# Reading the interface between a minibinder and an Imm53 protein

The starting design is a helical minibinder of 84 residues that lays its third helix across the strands and neighbouring loops of its target, an Imm53 family immunity protein from Actinoplanes.

Target sequence: MVLPDRVADDYFDYLANWYAAQCDDDWEHEFGIRLQTLDNPGWNLQIDLVGTELEGQVLGMTRRDLEGGGWIVVAADGALFEVSCDPMSLRLAIHEFKQLVESD

Starting design: SRLEEILAETEALLARAREIHASDEEDQREAIREVGEEILRRSEDLRNLLPDLKRRESGAAAEAMMGISRGSRSIAALERKAAQ

In silico complex, binder last:
């Protein structure tokens, strides 16, 4: 059996591992990760930064148009990281979060 | 366009709220609350535009919704600080 390379599997595991690292029987009572569909259509991913090492991180809101008619909007205001994207770009949305975590 | 106007007005309202908060004036709690009400009106204006935007300019509609949502959160935070 041939396992996929780590790039193909990274983004779900990355998000899960990051979330698990924030859980301390207190933070997850008030904060967390929310993923929902939009009727645009698209996805909206919200990740609370309060109480994490990312608290205070600011990204000015940017929108990018992607090949094939895709789109992604990314912002962070120090308390919340938020991404909206077209239905096929959820991997990219998680990648944007990973970039925020790793650029610090 | 009407979308660009709504977003610009919202950003101007947020800037005004931040200036009021920084001034530490006696009546800032009421003034910030009034700015929050103006931002809510802009949210309603955006809601009326959204059906047409989502089909033709899906990313722009998402950007507008995120912008208004961020503005509302910022005002709520300033209102809490002014109440203390």
């Amino acid at each position: 059996m041939v396992l996929p390379d780590r790039v193909a599997d990274d983004y779900f595991d990355y998000l899960a591992n990051w979330y698990a690292a924030q859980c301390d029987d207190d933070w997850e009572h008030e904060f967390g990760i929310r993923l929902q569909t939009l009727d645009n259509p698209g996805w909206n991913l919200q990740i609370d930064l309060v109480g994490t090492e990312l608290e205070g991180q600011v990204l000015g809101m940017t929108r990018r148009d992607l090949e094939g008619g895709g789109w992604i909007v990314v912002a962070a205001d120090g308390a919340l990281f938020e991404v909206s994207c077209d239905p096929m770009s959820l991997r990219l949305a998680i990648h944007e979060f990973k970039q925020l975590v790793e650029s610090d | 366009s009407r979308l660009e106007e709504i977003l610009a007005e919202t950003e101007a309202l947020l800037a005004r709220a931040r200036e009021i908060h920084a001034s530490d004036e006696e009546d800032q709690r009421e003034a910030i609350r009034e700015v929050g009400e103006e931002i809510l009106r802009r949210s309603e204006d955006l809601r009326n535009l959204l059906p047409d935007l989502k089909r033709r300019e899906s990313g722009a509609a998402a950007e507008a919704m995120m912008g208004i949502s961020r503005g509302s959160r910022s005002i709520a935070a300033l209102e809490r600080k002014a109440a203390q």

Along helix 3, the binder's Ser58, Ala62, Glu63, Met66 and Arg70 cover a surface that includes the target's Trp71, Val73, Met61 and Ala75. Salt bridges join binder Lys54 to target Asp39, binder Glu63 to target Arg63, and binder Arg73 to target Asp77.

Every structure and binding outcome here comes from computation, not experiment. Each mutant is made from the baseline, the best design so far, and compared with it.

## Ala15→Gly

Binder Ala15 lies in helix 1 and has no lasting contact with the target. In your view, is Ala15→Gly a gain or a loss for binding?

Prediction: Seemingly neither; a wash. Glycine makes no lasting contact either, which probably explains the indifference. The baseline keeps alanine.

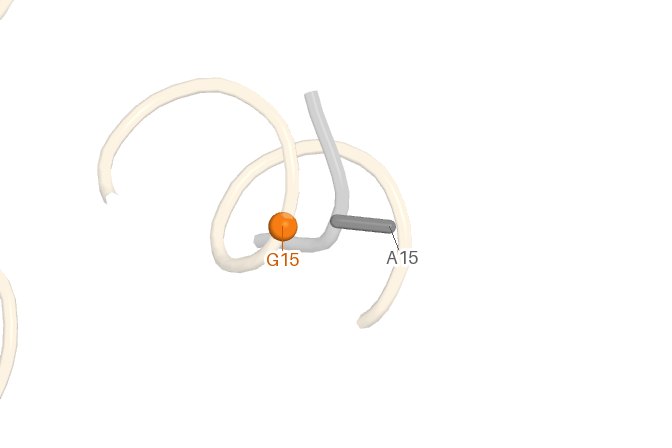
Ala15→Gly, with the old side chain gray and the new one orange; target residues, blue in close-ups, are too distant to appear here. Here and below, any dashes link polar atoms that lie close in one sampled model; a bond that most other predictions lack is treated as absent in the text.

## Ser58→Ala

Binder Ser58, at the start of helix 3, rests against target Asn40 and Trp71 and exchanges hydrogen bonds with that asparagine. Is binding gained or reduced with Ser58→Ala?

Prediction: Gained, by a wide margin. Alanine gives up the hydroxyl's hydrogen bond but keeps the packing and its own backbone bond to target Asn40. Elsewhere, binder Leu7 meets target Met61, and binder Lys54 lets go of target Asp39 and Asn40. A small, nonpolar, helix-favoring residue may sit better beside the tryptophan ring. Ala58 joins the baseline.

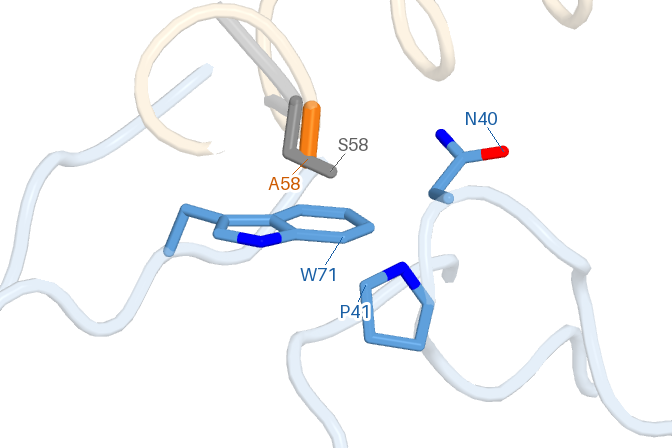
Ser58→Ala beside target Asn40, Pro41 and Trp71.

## Gly59→Val

Binder Gly59, next along the helix, only grazes target Arg63, Trp71 and Val73. Does Gly59→Val weaken or strengthen binding?

Prediction: Weakens it greatly. The mutant cannot be placed on the target with confidence. The helix plausibly passes too close here to admit a bulky side chain.

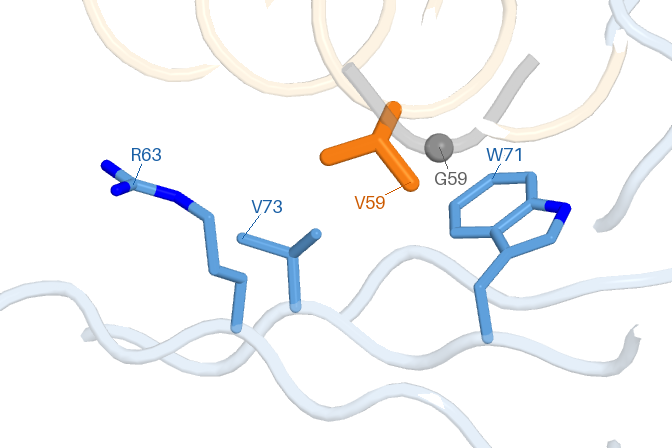
Gly59→Val with target Arg63, Trp71 and Val73.

## Arg70→Trp

Farther down helix 3, binder Arg70 leans on target Ala75. Judge the Arg70→Trp mutant: does binding drop?

Prediction: No, it holds about steady. Tryptophan retains target Ala75, adds Met61, Ala76 and Asp77, and both touches and hydrogen-bonds to Glu82. Binder Leu7 leaves target Met61. The broad ring may substitute for arginine's long, flat-tipped side chain, but the added contacts bring no clear advantage, so Arg70 stays.

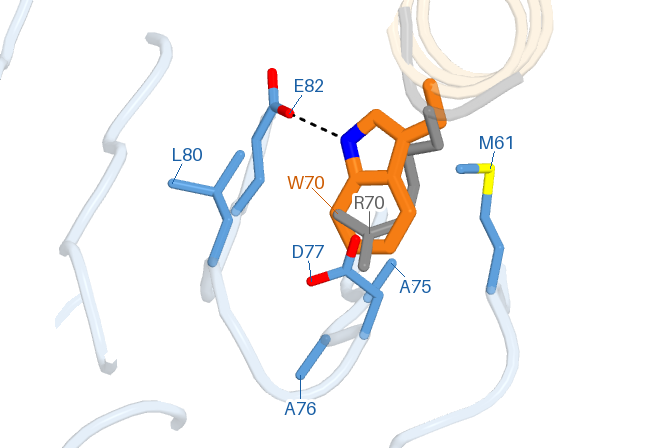
Arg70→Trp among target Met61, Ala75, Ala76, Asp77 and Glu82.

## Arg73→Val

Binder Arg73, in helix 3, pairs with target Asp77 and lies against target Leu80. Claim: the Arg73→Val mutant and the baseline bind about equally. True or false?

Prediction: False; the mutant binds far worse. Valine merely brushes target Asp77, and seems to lack both the charge for that residue and the reach for Leu80. Binder Lys54 regains its bridge to target Asp39, without making up the loss.

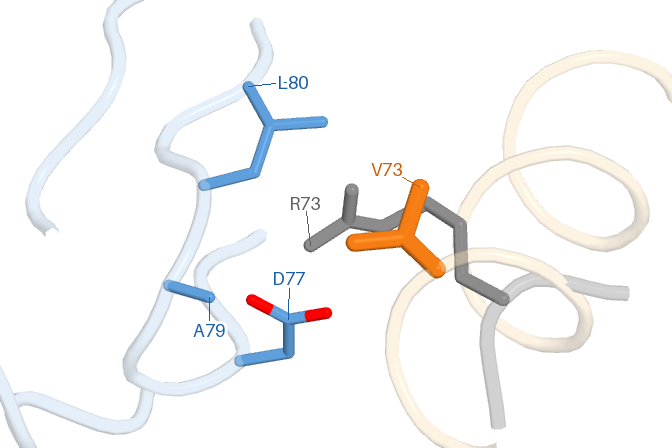
Arg73→Val near target Asp77, Ala79 and Leu80.

## Arg70→His

Return to binder Arg70 and its contact with target Ala75. Briefly: Arg70→His and binding?

Prediction: Impairs it severely. No reliable bound arrangement emerges, so there are no contacts to inspect. Histidine is smaller than either arginine or tryptophan and may fail to span the gap.

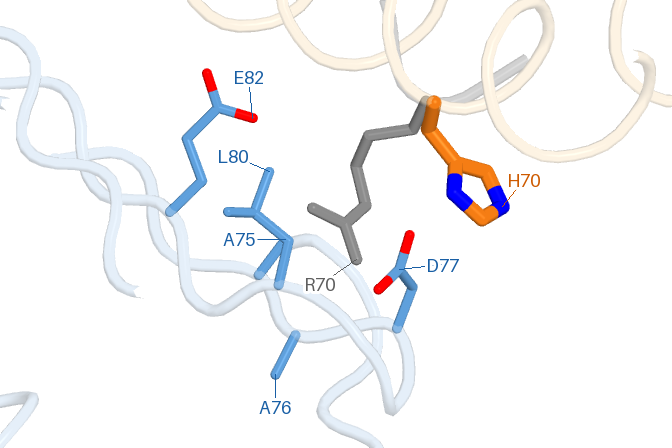
Arg70→His with target Ala75, Ala76, Asp77, Leu80 and Glu82.

## Arg70→Gln

Glutamine puts a neutral, polar side chain where binder Arg70 meets target Ala75. Would you call Arg70→Gln a gain or a loss?

Prediction: Seemingly a large loss. Glutamine touches target Asp77 in place of Ala75. Binder Leu7 loses target Met61, while binder Lys54 recovers target Asp39 and Asn40. Since uncharged tryptophan is tolerated, size and shape are likelier explanations than charge.

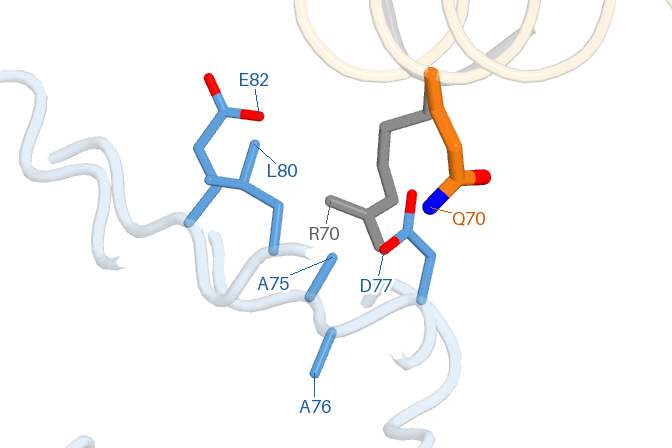
Arg70→Gln near target Ala75, Asp77 and Glu82.

## Ala60→Ile

Binder Ala60, early in helix 3, makes only glancing contact with target Arg63. Is binding gained or reduced with Ala60→Ile?

Prediction: Reduced, and sharply. The modelling finds no dependable fit. A larger side chain may disturb how this end of the helix seats, though that is conjecture.

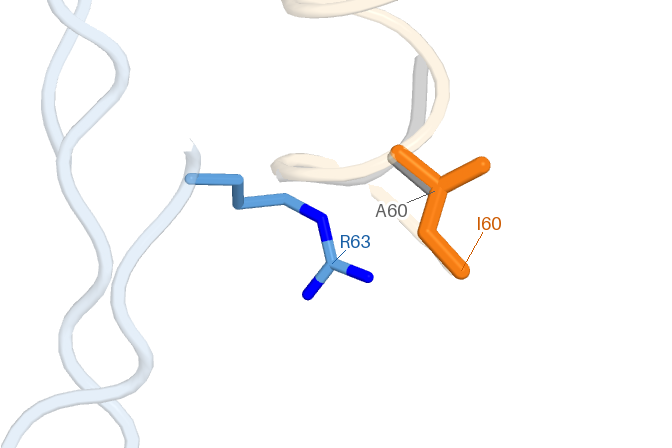
Ala60→Ile beside target Arg63.

## Ala62→Met

Binder Ala62 sets its methyl group from helix 3 against target Trp71. Does Ala62→Met weaken or strengthen binding?

Prediction: Weakens it substantially. Methionine keeps target Trp71 and reaches Leu38 and Ser84, but binder Ala58 loses its packing against target Asn40, and binder Met66 loses target Ser84. The longer chain appears to make room at its neighbours' expense.

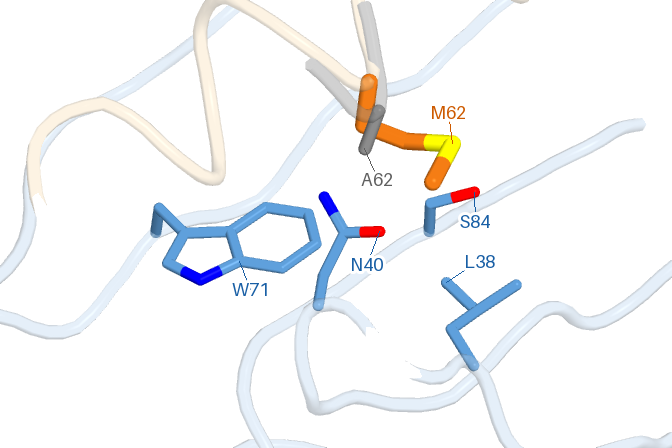
Ala62→Met among target Leu38, Asn40, Trp71 and Ser84.

## Met66→Phe

Binder Met66, in the middle of the contact face, lies across target Met61, Val73, Glu82 and Ser84. Judge Met66→Phe: does binding drop?

Prediction: Yes, it drops steeply. Phenylalanine keeps those partners and adds target Val74, Ala75 and Val83, while binder Lys54 bridges to target Asp39. These contacts do not explain the loss. Perhaps a rigid ring follows the strands less comfortably than flexible methionine.

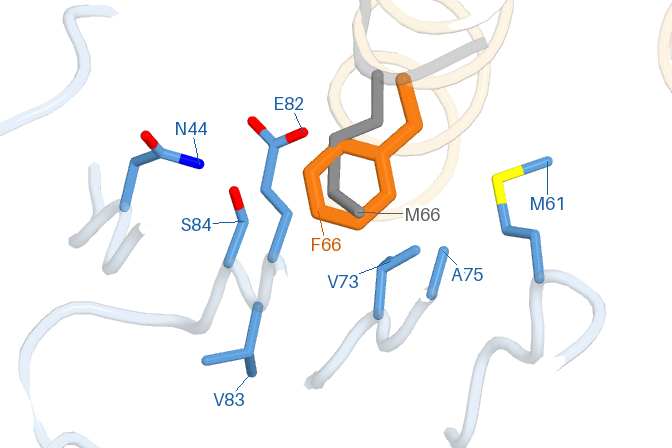
Met66→Phe with target Met61, Val73, Ala75, Glu82, Val83 and Ser84.

## Arg73→Phe

Consider an aromatic ring in place of binder Arg73, the partner of target Asp77 and Leu80. Arg73→Phe and binding?

Prediction: Impairs it badly. No convincing complex is found. Phenylalanine could in principle suit a leucine, but like valine it offers aspartate no countercharge, which suggests that the salt bridge matters.

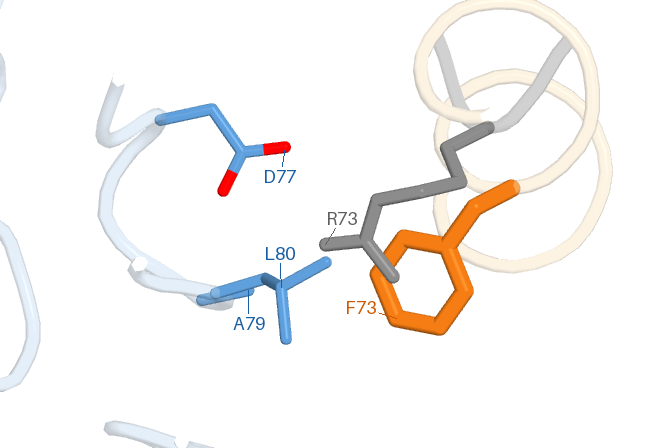
Arg73→Phe near target Asp77, Ala79 and Leu80.

## Ala60→Gln

Binder Ala60 just skims target Arg63, and glutamine is longer and polar. Is Ala60→Gln a gain or a loss, would you say?

Prediction: Seemingly a heavy loss. Glutamine settles against target Arg63 and binder Lys54 pairs with target Asp39, but binder Arg70 leaves target Ala75. With isoleucine also faring poorly, added bulk seems a likelier cause than polarity.

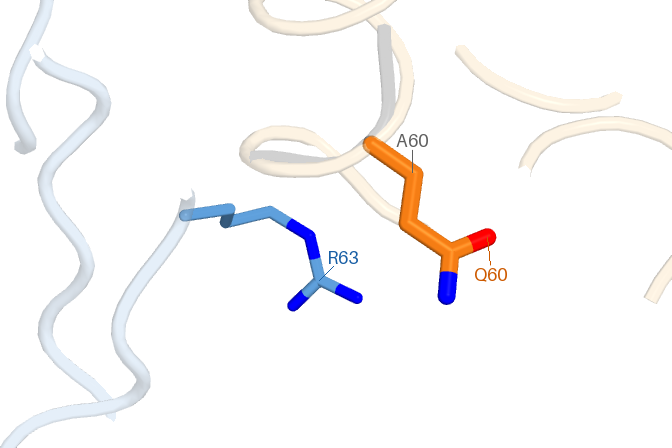
Ala60→Gln beside target Arg63.

## Met65→Glu

Binder Met65 sits in helix 3 without a persistent target partner. Is binding gained or reduced with Met65→Glu?

Prediction: Gained, and greatly. Glutamate hydrogen-bonds to target Asn40, although it lies near the like charge of target Asp39. Binder Lys54 bridges to that aspartate, binder Arg18 meets target Val58, and binder Arg70 adds target Met61. The new interactions probably outweigh the repulsion, which the lysine may soften. Glu65 joins Ala58 in the baseline.

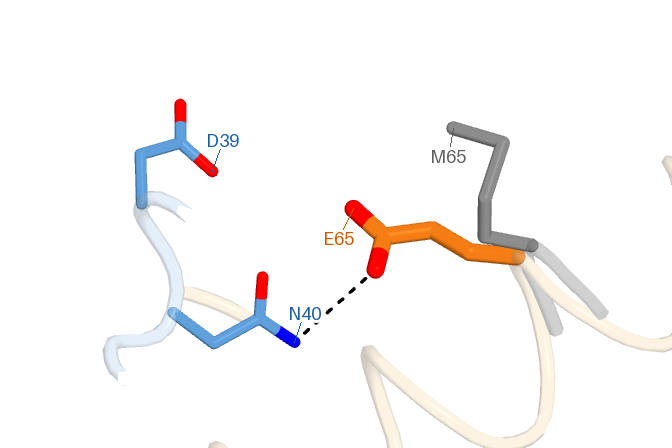
Met65→Glu with target Asp39 and Asn40.

## Arg70→Lys

Binder Arg70 now rests on both Met61 and Ala75 of the target. Does Arg70→Lys weaken or strengthen binding?

Prediction: Weakens it. Lysine loses target Ala75 and scarcely reaches Met61. Binder Arg18 and Met66 lose target Val58 and Ser84 respectively, though binder Arg73 gains a bridge to target Glu82. Positive charge alone seems insufficient; the broad, flat end shared by arginine and tryptophan may be what counts.

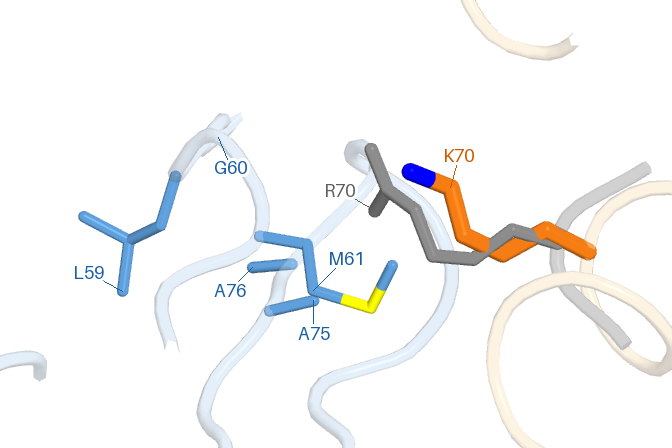
Arg70→Lys near target Leu59, Gly60, Met61, Ala75 and Ala76.

## Lys54→Glu

Binder Lys54, in helix 2, forms a salt bridge with target Asp39. Claim: the Lys54→Glu mutant binds about as well as the baseline. True or false?

Prediction: False; it binds much worse. Glu54 finds no stable partner, and binder Glu65 loses its hydrogen bond to target Asn40. Reversing the charge probably gathers too much negative charge around this target loop.

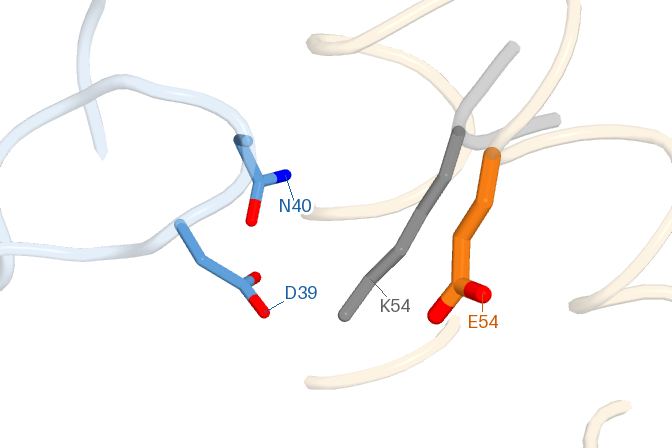
Lys54→Glu with target Asp39 and Asn40.

## Met66→Phe alongside Glu65

With Glu65 in the baseline, binder Met66 still covers target Met61, Val73, Glu82 and Ser84. Judge Met66→Phe in this setting: does binding drop?

Prediction: Yes, it drops. The ring again adds target Val74, Ala75 and Val83, and again the contacts leave the loss unexplained. A setback in both settings suggests a local preference for methionine's shape.

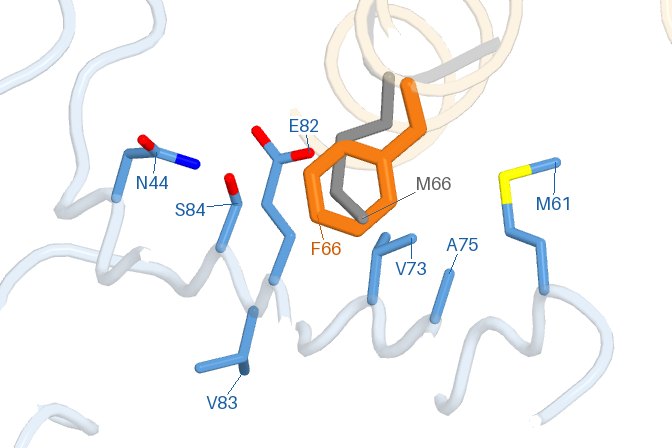
Met66→Phe among target Met61, Val73, Ala75, Glu82, Val83 and Ser84.

## Glu57→Asp

Binder Glu57, in the loop before helix 3, has no consistent contact with the target. Claim: Glu57→Asp leaves binding about equal to the baseline's. True or false?

Prediction: False; the mutant binds better. Aspartate forms a salt bridge with target Arg63. Binder Met66 trades target Ser84 for Val83, and binder Arg70 releases target Met61. The shorter side chain likely holds the same charge in a more useful place. Asp57 is carried forward with Ala58 and Glu65.

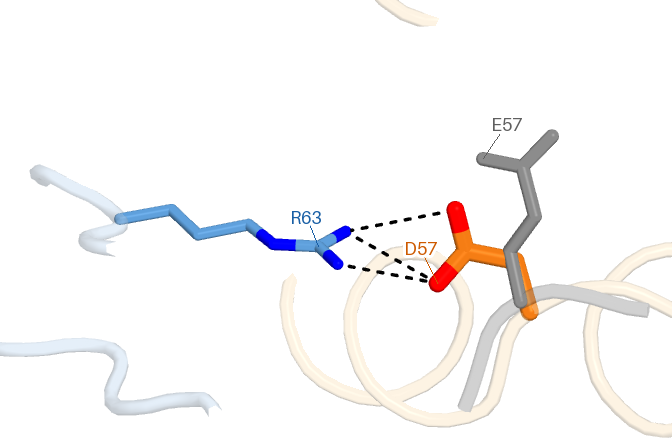
Glu57→Asp beside target Arg63.

## Gly59→Phe

Binder Gly59 remains in faint contact with target Arg63, Trp71 and Val73. Briefly: Gly59→Phe and binding?

Prediction: Impairs it greatly. The ring meets target Arg63, Arg64 and Trp71, and binder Lys54 presses against target Asp39. However, binder Asp57 loses its salt bridge, and binder Glu63 comes away from target Met61 and Val73. As suspected with valine, bulk here may wedge the helix off the strands.

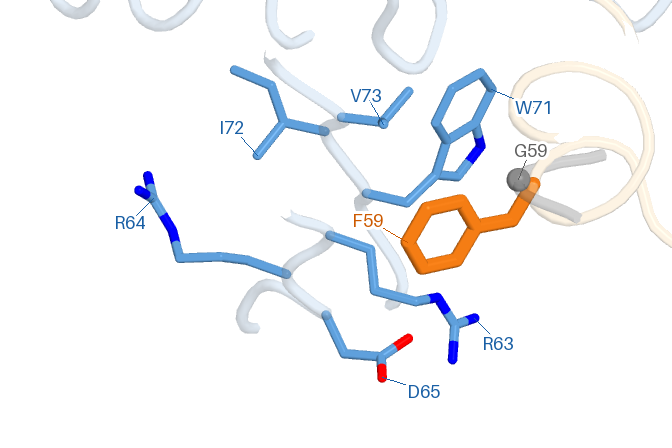
Gly59→Phe among target Arg63, Arg64, Trp71 and Val73.

## Lys54→Phe

Binder Lys54 still pairs its charge with target Asp39. In your view, is Lys54→Phe a gain or a loss?

Prediction: Seemingly a major loss. Phenylalanine lies against target Asp39 and Asn40 but cannot form a salt bridge. Binder Asp57 loses its bridge to target Arg63, and binder Glu65 its bond to target Asn40, although binder Met66 regains target Ser84 and binder Arg73 pairs with target Glu82. Taken with the glutamate mutant, this points to a need for positive charge here.

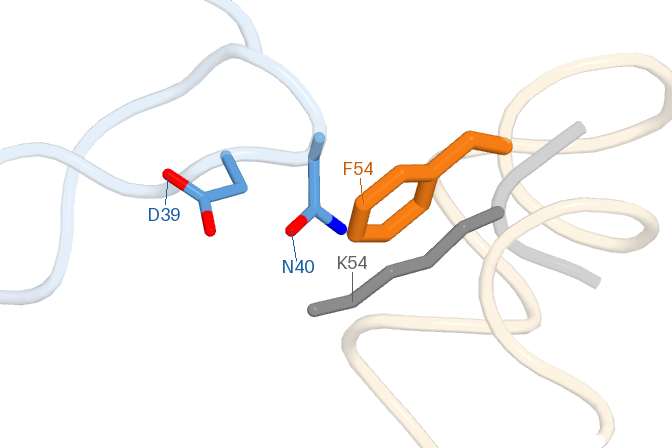
Lys54→Phe with target Asp39 and Asn40.

## The resulting design

The best design overall carries Glu57→Asp, Ser58→Ala and Met65→Glu. It is predicted to bind far better than the start, and its interface is modelled with confidence.

Final design: SRLEEILAETEALLARAREIHASDEEDQREAIREVGEEILRRSEDLRNLLPDLKRRDAGAAAEAEMGISRGSRSIAALERKAAQ

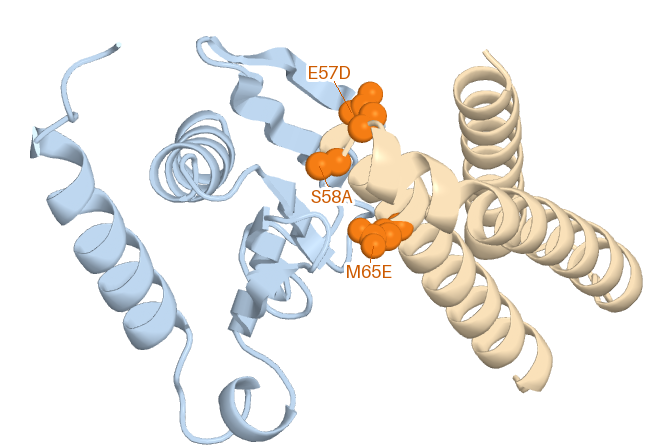
The whole final complex, with the target pale blue, the binder pale orange and the side chains that differ from the start as orange spheres.

## What does this target want from a binder?

The predictions favor a helix lying close against the target's strands. Near target Trp71 and Arg63, that means small binder residues: Ala58, Gly59, Ala60 and Ala62. Flexible binder Met66 covers target Met61 and Val73, as does binder Glu63, which also bridges to target Arg63 but is untested by any edit. Binder position 70 appears to need a large, flat-ended side chain, arginine or tryptophan, that reaches target Ala75. From helix 1, binder Leu7 and Arg18 add contacts with target Met61 and Val58.

Around this centre, the predictions favor matched polar partners: binder Lys54 for target Asp39, binder Asp57 for target Arg63, binder Glu65 for target Asn40, and binder Arg73 for target Asp77.

They disfavor added bulk at binder positions 59, 60 and 62, phenylalanine at 66, histidine, glutamine or lysine at 70, and removal of the positive charge at 54 or 73. Touching more of the target does not by itself improve predicted binding; a close fit with well-placed polar groups appears to matter more.